# Reviewing minibinder substitutions against a LeuA domain protein

The binder covers the face of a β-sheet and an adjoining stretch of helix and loop, a surface of nonpolar side chains bordered by charged ones. The target is a Chloroflexota bacterium protein containing a 2-isopropylmalate synthase LeuA allosteric (dimerisation) domain.

Target sequence: MPQHSRVLDPRELEGAINRVQGVVANRVVPGDKGDLSEIHVMASTERAPKQIVRDIESLLFVKFGFRVDYRKISLVQLGEEQILPLSLSRLKLISVHYQAGPVGAEAEVQIRSPEGLHVGLAEDKGVGEAELVARATLNALQQVVGAKAELALQGVERFDLGERKIIVVQVSSLFPAGEETLLGVSFVGGEGEAEASARAALDAVNRRLPVMKLS

Starting binder, 90 residues: QEITEEELIKAFFSEAKELNKGQNVVKKIMGVFADLFILLIDGKLTVQKARKIFMQLAKLAKKVHKQGKPTKEDEKELKRIRKELEKAAQ

A model of the two together, with the target as the first chain:
Amino acid sequence: MPQHSRVLDPRELEGAINRVQGVVANRVVPGDKGDLSEIHVMASTERAPKQIVRDIESLLFVKFGFRVDYRKISLVQLGEEQILPLSLSRLKLISVHYQAGPVGAEAEVQIRSPEGLHVGLAEDKGVGEAELVARATLNALQQVVGAKAELALQGVERFDLGERKIIVVQVSSLFPAGEETLLGVSFVGGEGEAEASARAALDAVNRRLPVMKLS
Amino acid sequence: QEITEEELIKAFFSEAKELNKGQNVVKKIMGVFADLFILLIDGKLTVQKARKIFMQLAKLAKKVHKQGKPTKEDEKELKRIRKELEKAAQ
């Protein structure tokens, strides 16, 4: 086994699989011996099922070093008329990009919502990758919440939790009724701290998103 | 009597695959299955509550499949279940 055959994190795999075009939602089920038992995938009909399965297999091998038997990928497709409003409230992290250069750093985060694709941007000279990506993520999420709340990054912290690293993102959310502090967390996986920071920022806001959109 | 999340999801996808082989008449029910799955994996429903709703949906799907078309009572029941899921999403 390559050096990348560490403890499997099903939630990290699920996040990556959700980025595959056509995937609506998924759940990775670990097996008894550190292997995968099954991957359950709900997908749209925009792509042929074999293409989606092949992309998932390729993703798992290229990014995580897992060779997955296609029979472990259990896929069900949804027609356009089967997509309900509840499914439409789910946000998907599409991409995270960070680029450092001579004049400063840039971060770009793309999040898909039912209303469309939201591109968040952040630029700065004096902050780290995780902090800048969290700000870009909140910039995208600000477009989703609109005027219902003002989102601001309050902090990004890194912790060791046993053998694993986590990132915690602290977000202030200013409503007309007052200010609330939101916390989100993500394990740092093979895609690094930028990805974890974006996921943590999304996690922080996602807990309050239904309230924000409904009010 | 307790079921794990993994066991429920396996039953869920087994039923959903059978529905996808069937007639178009159960397509609306498939959307509600999808929303139930999403709420379960997002932690918005307990495993026991999700199991209860899954059983109701599976029973409804089998009835509609056998009938070839949903009755007005079947559509009312599906609407009730959707409303329950919408509350769980809040």
């Amino acid at each position: 086994m390559p050096q990348h055959s560490r403890v499997l994190d099903p939630r990290e795999l699920e996040g990556a699989i959700n980025r595959v075009q056509g995937v609506v939602a998924n759940r990775v089920v670990p097996g008894d011996k550190g292997d995968l038992s099954e991957i359950h995938v709900m997908a749209s009909t925009e792509r042929a099922p074999k293409q989606i399965v092949r992309d998932i297999e390729s993703l798992l091998f290229v990014k995580f070093g897992f060779r997955v038997d296609y029979r472990k990928i259990s896929l069900v497709q949804l027609g356009e008329e089967q997509i309900l409003p509840l499914s439409l409230s789910r946000l998907k992290l599409i991409s995270v990009h960070y680029q450092a250069g001579p004049v400063g750093a840039e971060a770009e985060v793309q999040i898909r919502s039912p209303e469309g694709l939201h591109v968040g941007l952040a630029e700065d000279k004096g902050v780290g990758e995780a902090e800048l990506v969290a700000r870009a993520t909140l910039n995208a999420l600000q477009q989703v919440v609109g005027a219902k709340a003002e989102l601001a990054l309050q902090g990004v912290e890194r912790f060791d939790l046993g053998e694993r690293k986590i990132i915690v993102v602290q977000v202030s959310s200013l409503f007309p009724a007052g200010e609330e502090t939101l916390l989100g967390v993500s394990f740092v996986g093979g895609e690094g701290e930028a990805e974890a920071s974006a996921r943590a920022a999304l996690d922080a806001v996602n807990r309050r998103l239904p309230v924000m959109k409904l009010s | 009597q307790e079921i794990t999340e993994e066991e429920l999801i396996k039953a869920f996808f087994s039923e959903a695959k059978e529905l996808n082989k069937g007639q178009n008449v159960v397509k609306k029910i498939m959307g509600v299955f999808a929303d139930l799955f999403i709420l379960l994996i997002d932690g918005k429903l307990t495993v026991q509550k999700a199991r209860k709703i899954f059983m109701q949906l599976a029973k409804l799907a089998k009835k509609v499949h056998k009938q070839g078309k949903p009755t007005k009572e079947d559509e009312k029941e599906l609407k009730r279940i959707r409303k329950e899921l919408e509350k769980a999403a809040q």

All structures and rankings here are computed, and no experiment supports them.

The binder's first helix runs across the target's His40, Met42 and Val76, while its second reaches from Ala25 and Arg27 to Leu86 and Arg90. Substitutions always refer to the binder, and each design is compared with the parent sequence, the best one up to that point.

## 1. Asp35→Gln

Asp35→Gln ranks higher and becomes the parent sequence. The second-helix aspartate lies against the target's Leu84 and Leu86 and hydrogen-bonds to Ser87, whereas glutamine keeps only the Leu86 contact. Removing a charge beside nonpolar side chains may outweigh the lost hydrogen bonds.

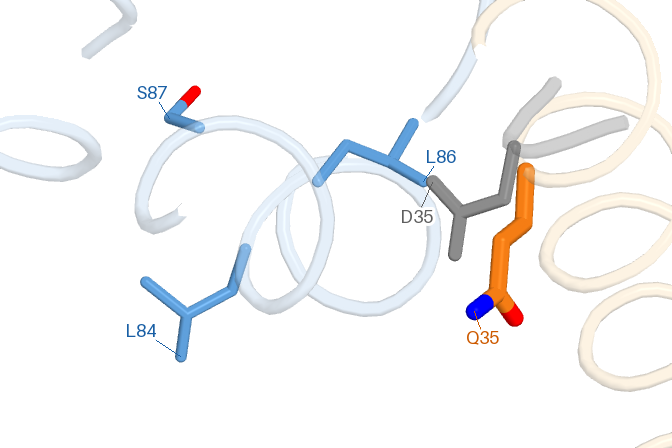
Asp35→Gln near Leu84, Leu86 and Ser87, with the old side chain in gray, the new one in orange and target residues in blue. Only one of the repeated predictions is pictured each time, with dashes for its possible hydrogen bonds; the description keeps to bonds found in a majority of the models.

## 2. Ala16→Glu

With Ala16→Glu, the design ranks far lower. Both side chains reach from the first helix to the target's Val76, so the likely cost is a carboxylate partly shielded from water by a nonpolar neighbor.

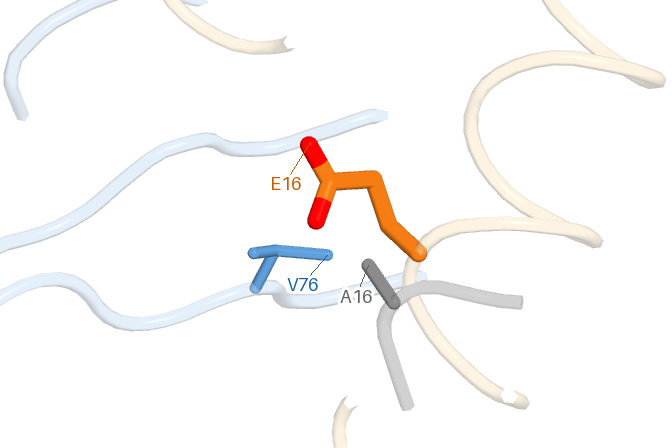
Ala16→Glu beside the target's Val76.

## 3. Lys10→Arg

Lys10→Arg leaves the ranking about level. The first-helix lysine only grazes the target's Glu38 and His40, while arginine forms a salt bridge with Glu38. That pairing brings no clear benefit alone, and the parent sequence stays.

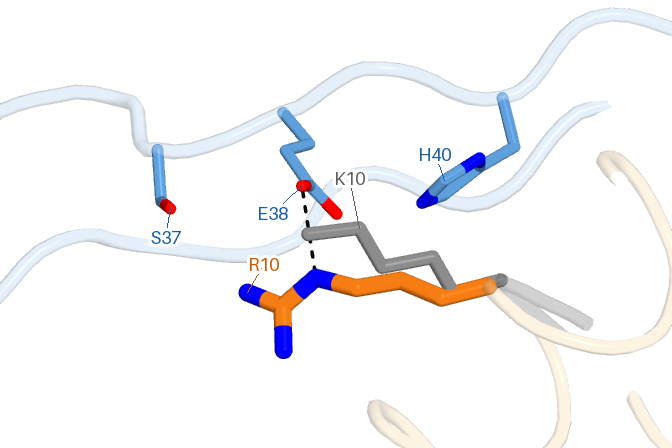
Lys10→Arg with the target's Ser37, Glu38 and His40.

## 4. Glu6→Ala + Met30→Leu + Phe37→Gln

Glu6→Ala + Met30→Leu + Phe37→Gln ranks far lower, with no reliable placement on the target. In the parent sequence, Glu6 touches the target's Val29, Met30 meets Leu78, and Phe37 covers Ala25, Asn26, Arg27 and Met42. Trading that broad aromatic contact for a polar amide is a plausible cause, though it is not isolated.

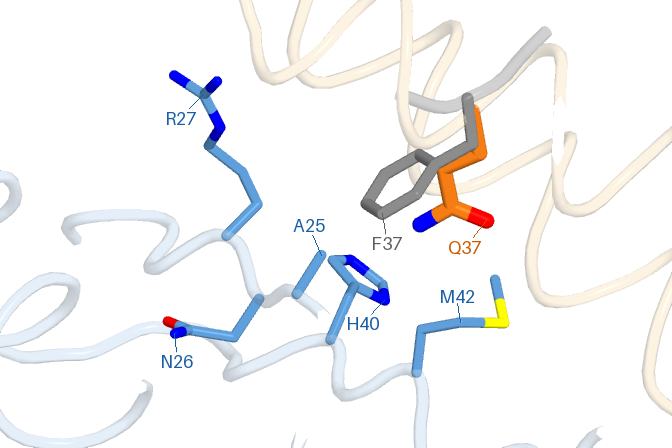
Phe37→Gln among the target's Ala25, Asn26, Arg27, His40 and Met42.

## 5. Lys17→Arg + Lys27→Leu + Ile41→Ser

The ranking is much lower for Lys17→Arg + Lys27→Leu + Ile41→Ser, and the binding position becomes uncertain. Before the change, Lys17 hydrogen-bonds to the target's Ser74 and touches Val76, Lys27 forms a salt bridge with Glu81, and Ile41 rests against the target's Arg27. Leucine cannot make that salt bridge and serine offers little packing surface, so several losses may combine.

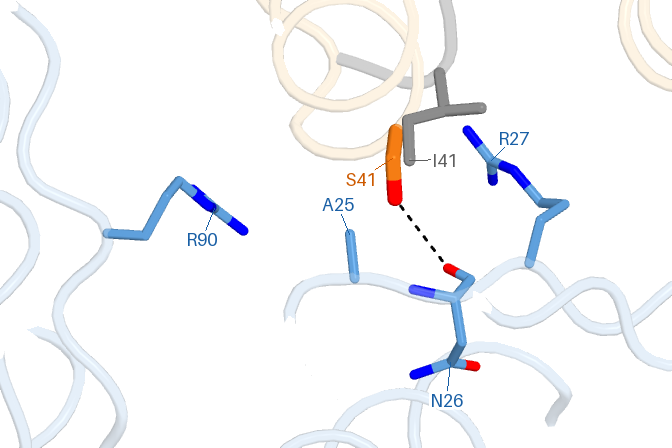
Ile41→Ser near the target's Ala25, Asn26, Arg27 and Arg90.

## 6. Arg82→Ala

Arg82→Ala ranks about the same and is not kept. This fourth-helix position makes no lasting target contact with either side chain, which fits the result.

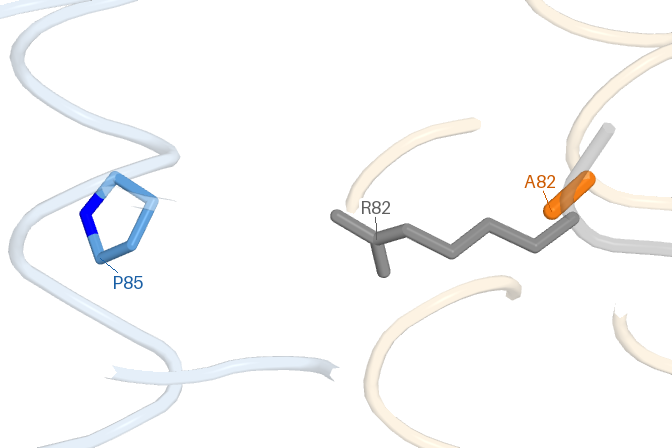
Arg82→Ala with the target's Pro85.

## 7. Glu5→Lys + Ala16→Lys + Lys27→Thr

Together, Glu5→Lys + Ala16→Lys + Lys27→Thr rank far lower and yield no dependable complex. The binder's Glu5 and Lys27 had paired with the target's Arg27 and Glu81, respectively. Lysine at position 5 would repel its former partner, threonine has no charge to pair, and lysine at 16 would bring a charge to the target's Val76. Any of these could contribute.

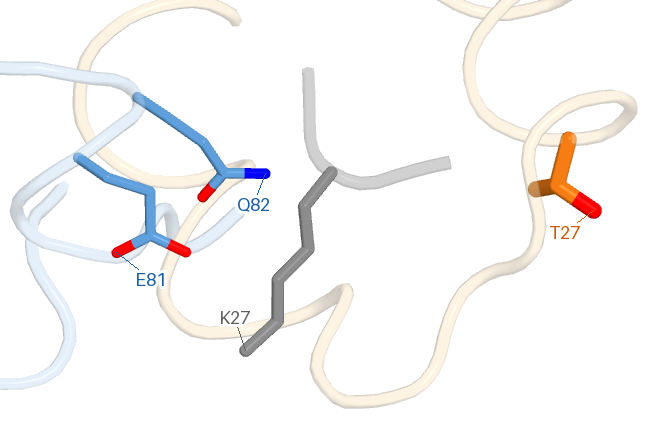
Lys27→Thr near the target's Glu81 and Gln82, with the variant overlaid on the earlier pose.

## 8. Glu6→Ala + Ala34→Glu + Ile38→Tyr

Glu6→Ala + Ala34→Glu + Ile38→Tyr also ranks much lower, and its pose is unresolved. Besides trimming the side chain at the target's Val29, it enlarges second-helix residues: Ala34, which faces Met42, and Ile38, which fits against Ala25, Leu86 and Arg90. Crowding or a buried charge could be responsible.

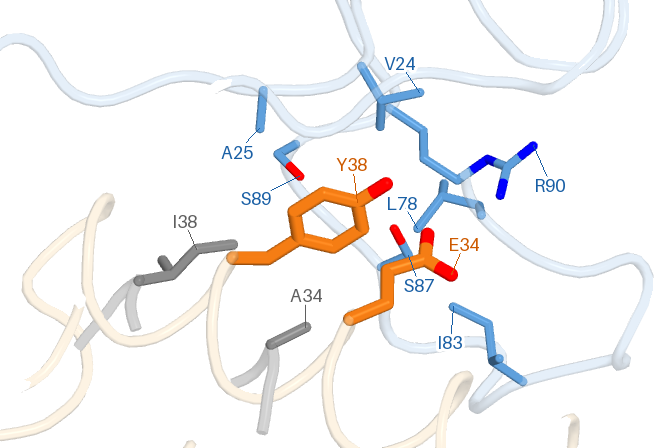
Ile38→Tyr + Ala34→Glu near the target's Ala25, Leu78, Ser87 and Arg90.

## 9. Glu6→Ala + Lys10→Arg + Ile38→Val

Glu6→Ala + Lys10→Arg + Ile38→Val ranks higher, and all three substitutions enter the parent sequence. Ala6 still touches the target's Val29, and Arg10 packs against Glu38 and forms a salt bridge with it. The binder's Val38 gives up the target's Ala25 but retains Leu86 and Arg90, while the binder's Ala34 now also reaches Leu86.

A smaller residue at 38 may let the second helix settle differently. However, Lys10→Arg made little difference alone and the other substitutions are never tested singly, so the gain belongs to the combination.

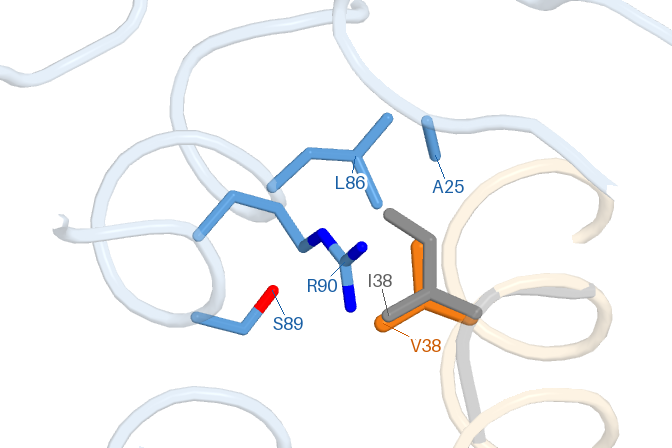
Ile38→Val near the target's Ala25, Leu86, Ser89 and Arg90, with the old binder overlaid on the new pose.

## 10. Ala34→Gly

The ranking holds roughly steady with Ala34→Gly, which is not adopted. Alanine packs against the target's Met42 and Leu86, whereas glycine only brushes them and Leu78. The methyl group appears dispensable.

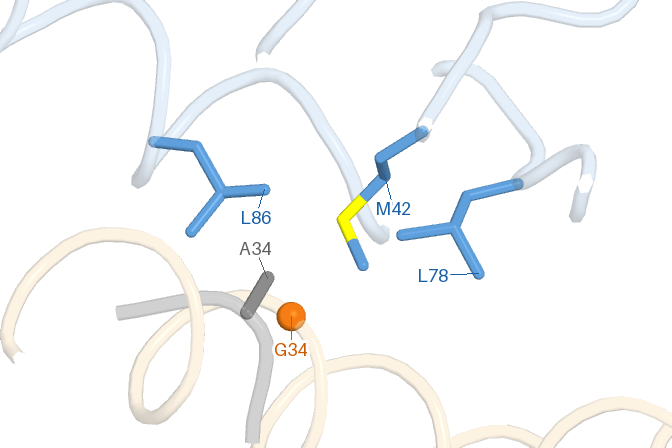
Ala34→Gly facing the target's Met42, Leu78 and Leu86.

## 11. Phe13→Met + Ala16→Ser + Ile41→Pro

Phe13→Met + Ala16→Ser + Ile41→Pro ranks far lower. Met13 keeps the target's His40 and Val76 but loses the phenylalanine's contacts with Val41 and Met42, and Ser16 puts a hydroxyl by Val76. Pro41 still touches the target's Arg27, although the backbone hydrogen bond to it now comes from the binder's Phe37.

The binder's Glu5 also loses its salt bridge, and Ala34 leaves the target's Met42. Thinner packing and helix strain from proline are both reasonable suspects.

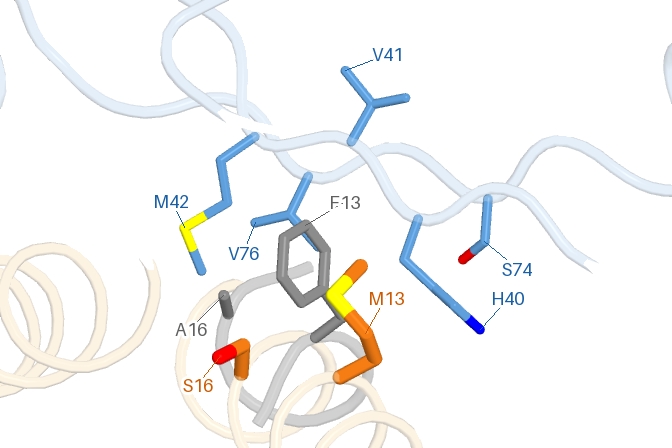
Phe13→Met + Ala16→Ser over the target's His40, Val41, Met42, Ser74 and Val76.

## 12. Lys28→Glu

Lys28→Glu ranks on a par with the parent sequence, which stays. The second-helix lysine has no persistent partner, while glutamate touches the target's Met212, Lys213 and Leu214. These contacts near the chain's end bring no evident advantage.

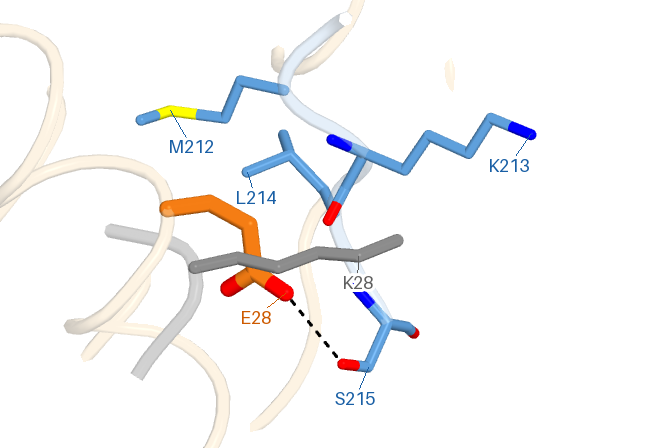
Lys28→Glu beside the target's Met212, Lys213, Leu214 and Ser215.

## 13. Glu5→Tyr + Ala34→Ile + Glu86→Leu

A far lower rank follows Glu5→Tyr + Ala34→Ile + Glu86→Leu, with no trustworthy pose. Tyrosine cannot preserve Glu5's salt bridge to the target's Arg27, and isoleucine may crowd Met42 and Leu86 where alanine fits. The binder's Glu86, in the fourth helix, had no regular target contact, but its role is not separated from the others.

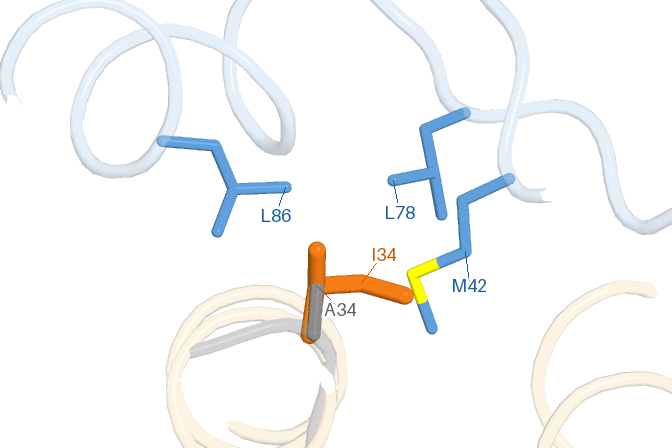
Ala34→Ile near the target's Met42, Leu78 and Leu86, with the variant overlaid on the earlier pose.

## 14. Ala16→Leu

Ala16→Leu barely moves the ranking and is set aside. Leucine maintains contact with the target's Val76, though the binder's Ala34 loses Leu86. Tolerance of this larger residue suggests that glutamate's problem in design 2 is charge more than size.

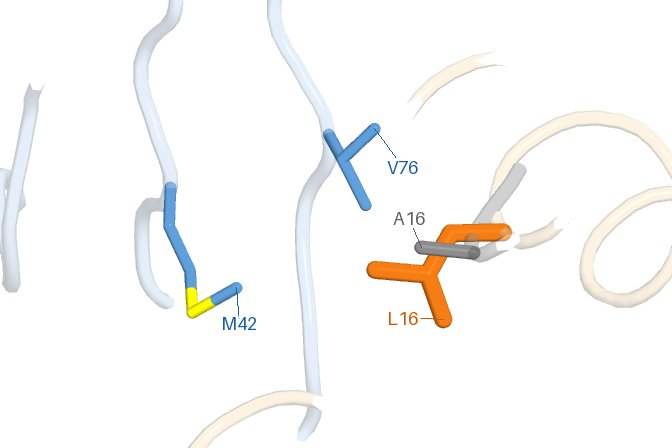
Ala16→Leu with the target's Met42 and Val76.

## 15. Asn20→Pro

With Asn20→Pro the rank is essentially unchanged, so the parent sequence remains. This first-helix position loses its hydrogen bond to the backbone of the target's Gln77, and the binder's Ala16 loses Val76. Neither contact seems essential here.

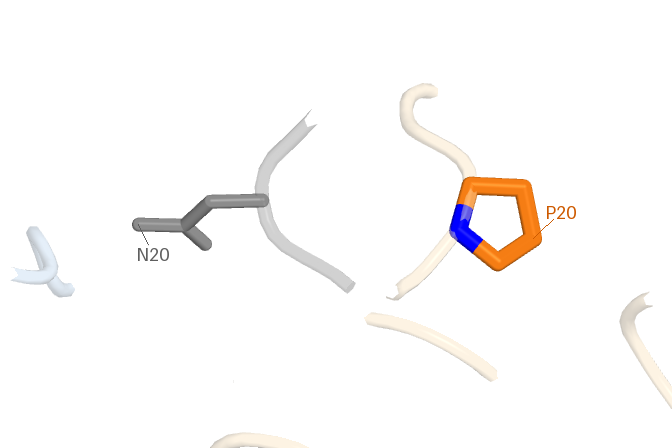
Asn20→Pro, with the old binder overlaid on the new pose and no target residue close enough to draw.

## 16. Asn20→Asp + Leu39→Phe + Glu86→Met

Asn20→Asp + Leu39→Phe + Glu86→Met ranks about equally and is not carried forward. Asp20 only skims the target's Val76 and Gln77, losing the backbone hydrogen bond. Phe39 reaches the target's Ser89 where leucine had no stable contact, and the binder's Gln35 and Lys44 gain hydrogen bonds to that serine. Binder position 86 stays out of contact. The gains and losses may cancel, or may all be minor.

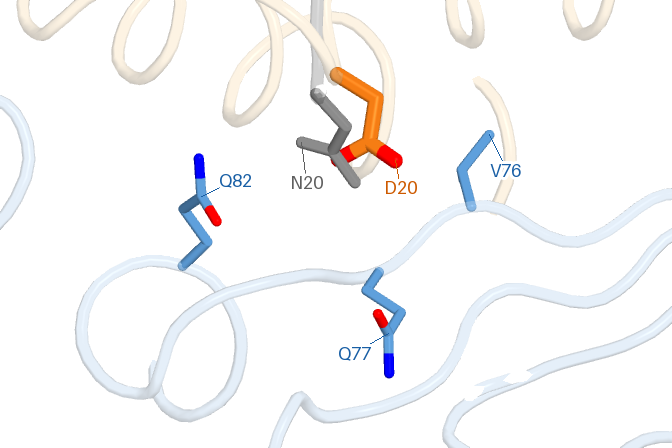
Asn20→Asp near the target's Val76, Gln77 and Gln82.

## 17. Arg10→Trp + Lys17→Leu + Ile41→Val

Arg10→Trp + Lys17→Leu + Ile41→Val ranks much lower and cannot be placed with confidence. Tryptophan cannot form the salt bridge to the target's Glu38, leucine cannot replace the side-chain hydrogen bond to Ser74, and valine offers less surface to Arg27. Losing these polar partners may matter, but the individual effects are unknown.

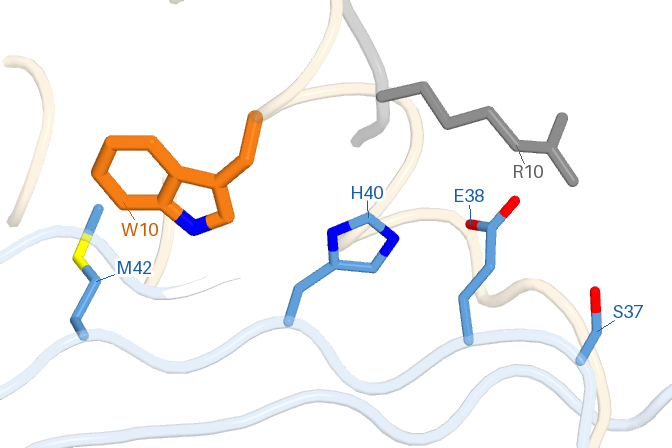
Arg10→Trp near the target's Ser37, Glu38, His40 and Met42, with the variant overlaid on the earlier pose.

## The best design

Design 9 is the overall best, carrying Glu6→Ala + Lys10→Arg + Asp35→Gln + Ile38→Val. It ranks far higher than the starting binder, with a confidently predicted interface.

Final sequence: QEITEAELIRAFFSEAKELNKGQNVVKKIMGVFAQLFVLLIDGKLTVQKARKIFMQLAKLAKKVHKQGKPTKEDEKELKRIRKELEKAAQ

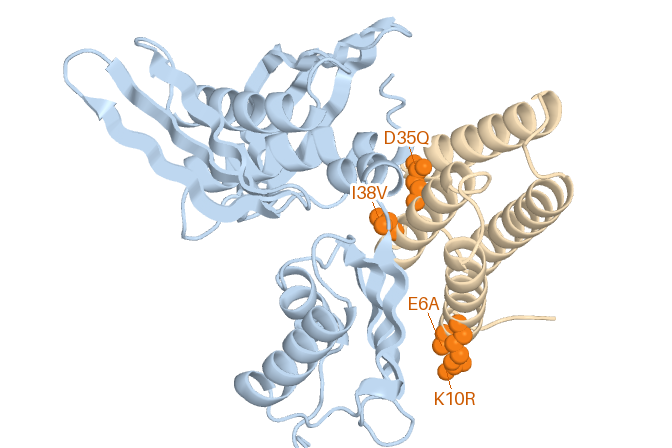
The final complex, with the target in pale blue, the binder in pale orange and side chains that differ from the start as orange spheres.

## What the predictions favor

The predictions favor a nonpolar center, with binder Phe13 and Phe37 spread across the sheet and joining Phe12 at the target's Met42. Binder Ile9 and Ile41 pack against the target's Arg27, and Met30 against Leu78. Around the edge, binder Glu5, Arg10 and Asp42 pair with the target's Arg27, Glu38 and Arg90, respectively, and Lys17 hydrogen-bonds to Ser74. Support for most of these comes from modelled contacts and combined substitutions, so their separate importance is uncertain.

Near the target's Leu86, the preferred binder has neutral Gln35, a small residue at 34 and Val38, the last favored in combination with Ala6 and Arg10. Binder position 16 accepts alanine or leucine, while positions 20, 28 and 82 tolerate the changes tried.

The clearest thing to avoid is glutamate at binder position 16, against the target's Val76. Bulk at binder position 34, replacement of Phe13 or Phe37, and loss of Glu5 or Ile41 also look risky, though each appears only alongside other substitutions. Extra contacts at the target's Ser89 or C-terminus bring no predicted gain in these designs.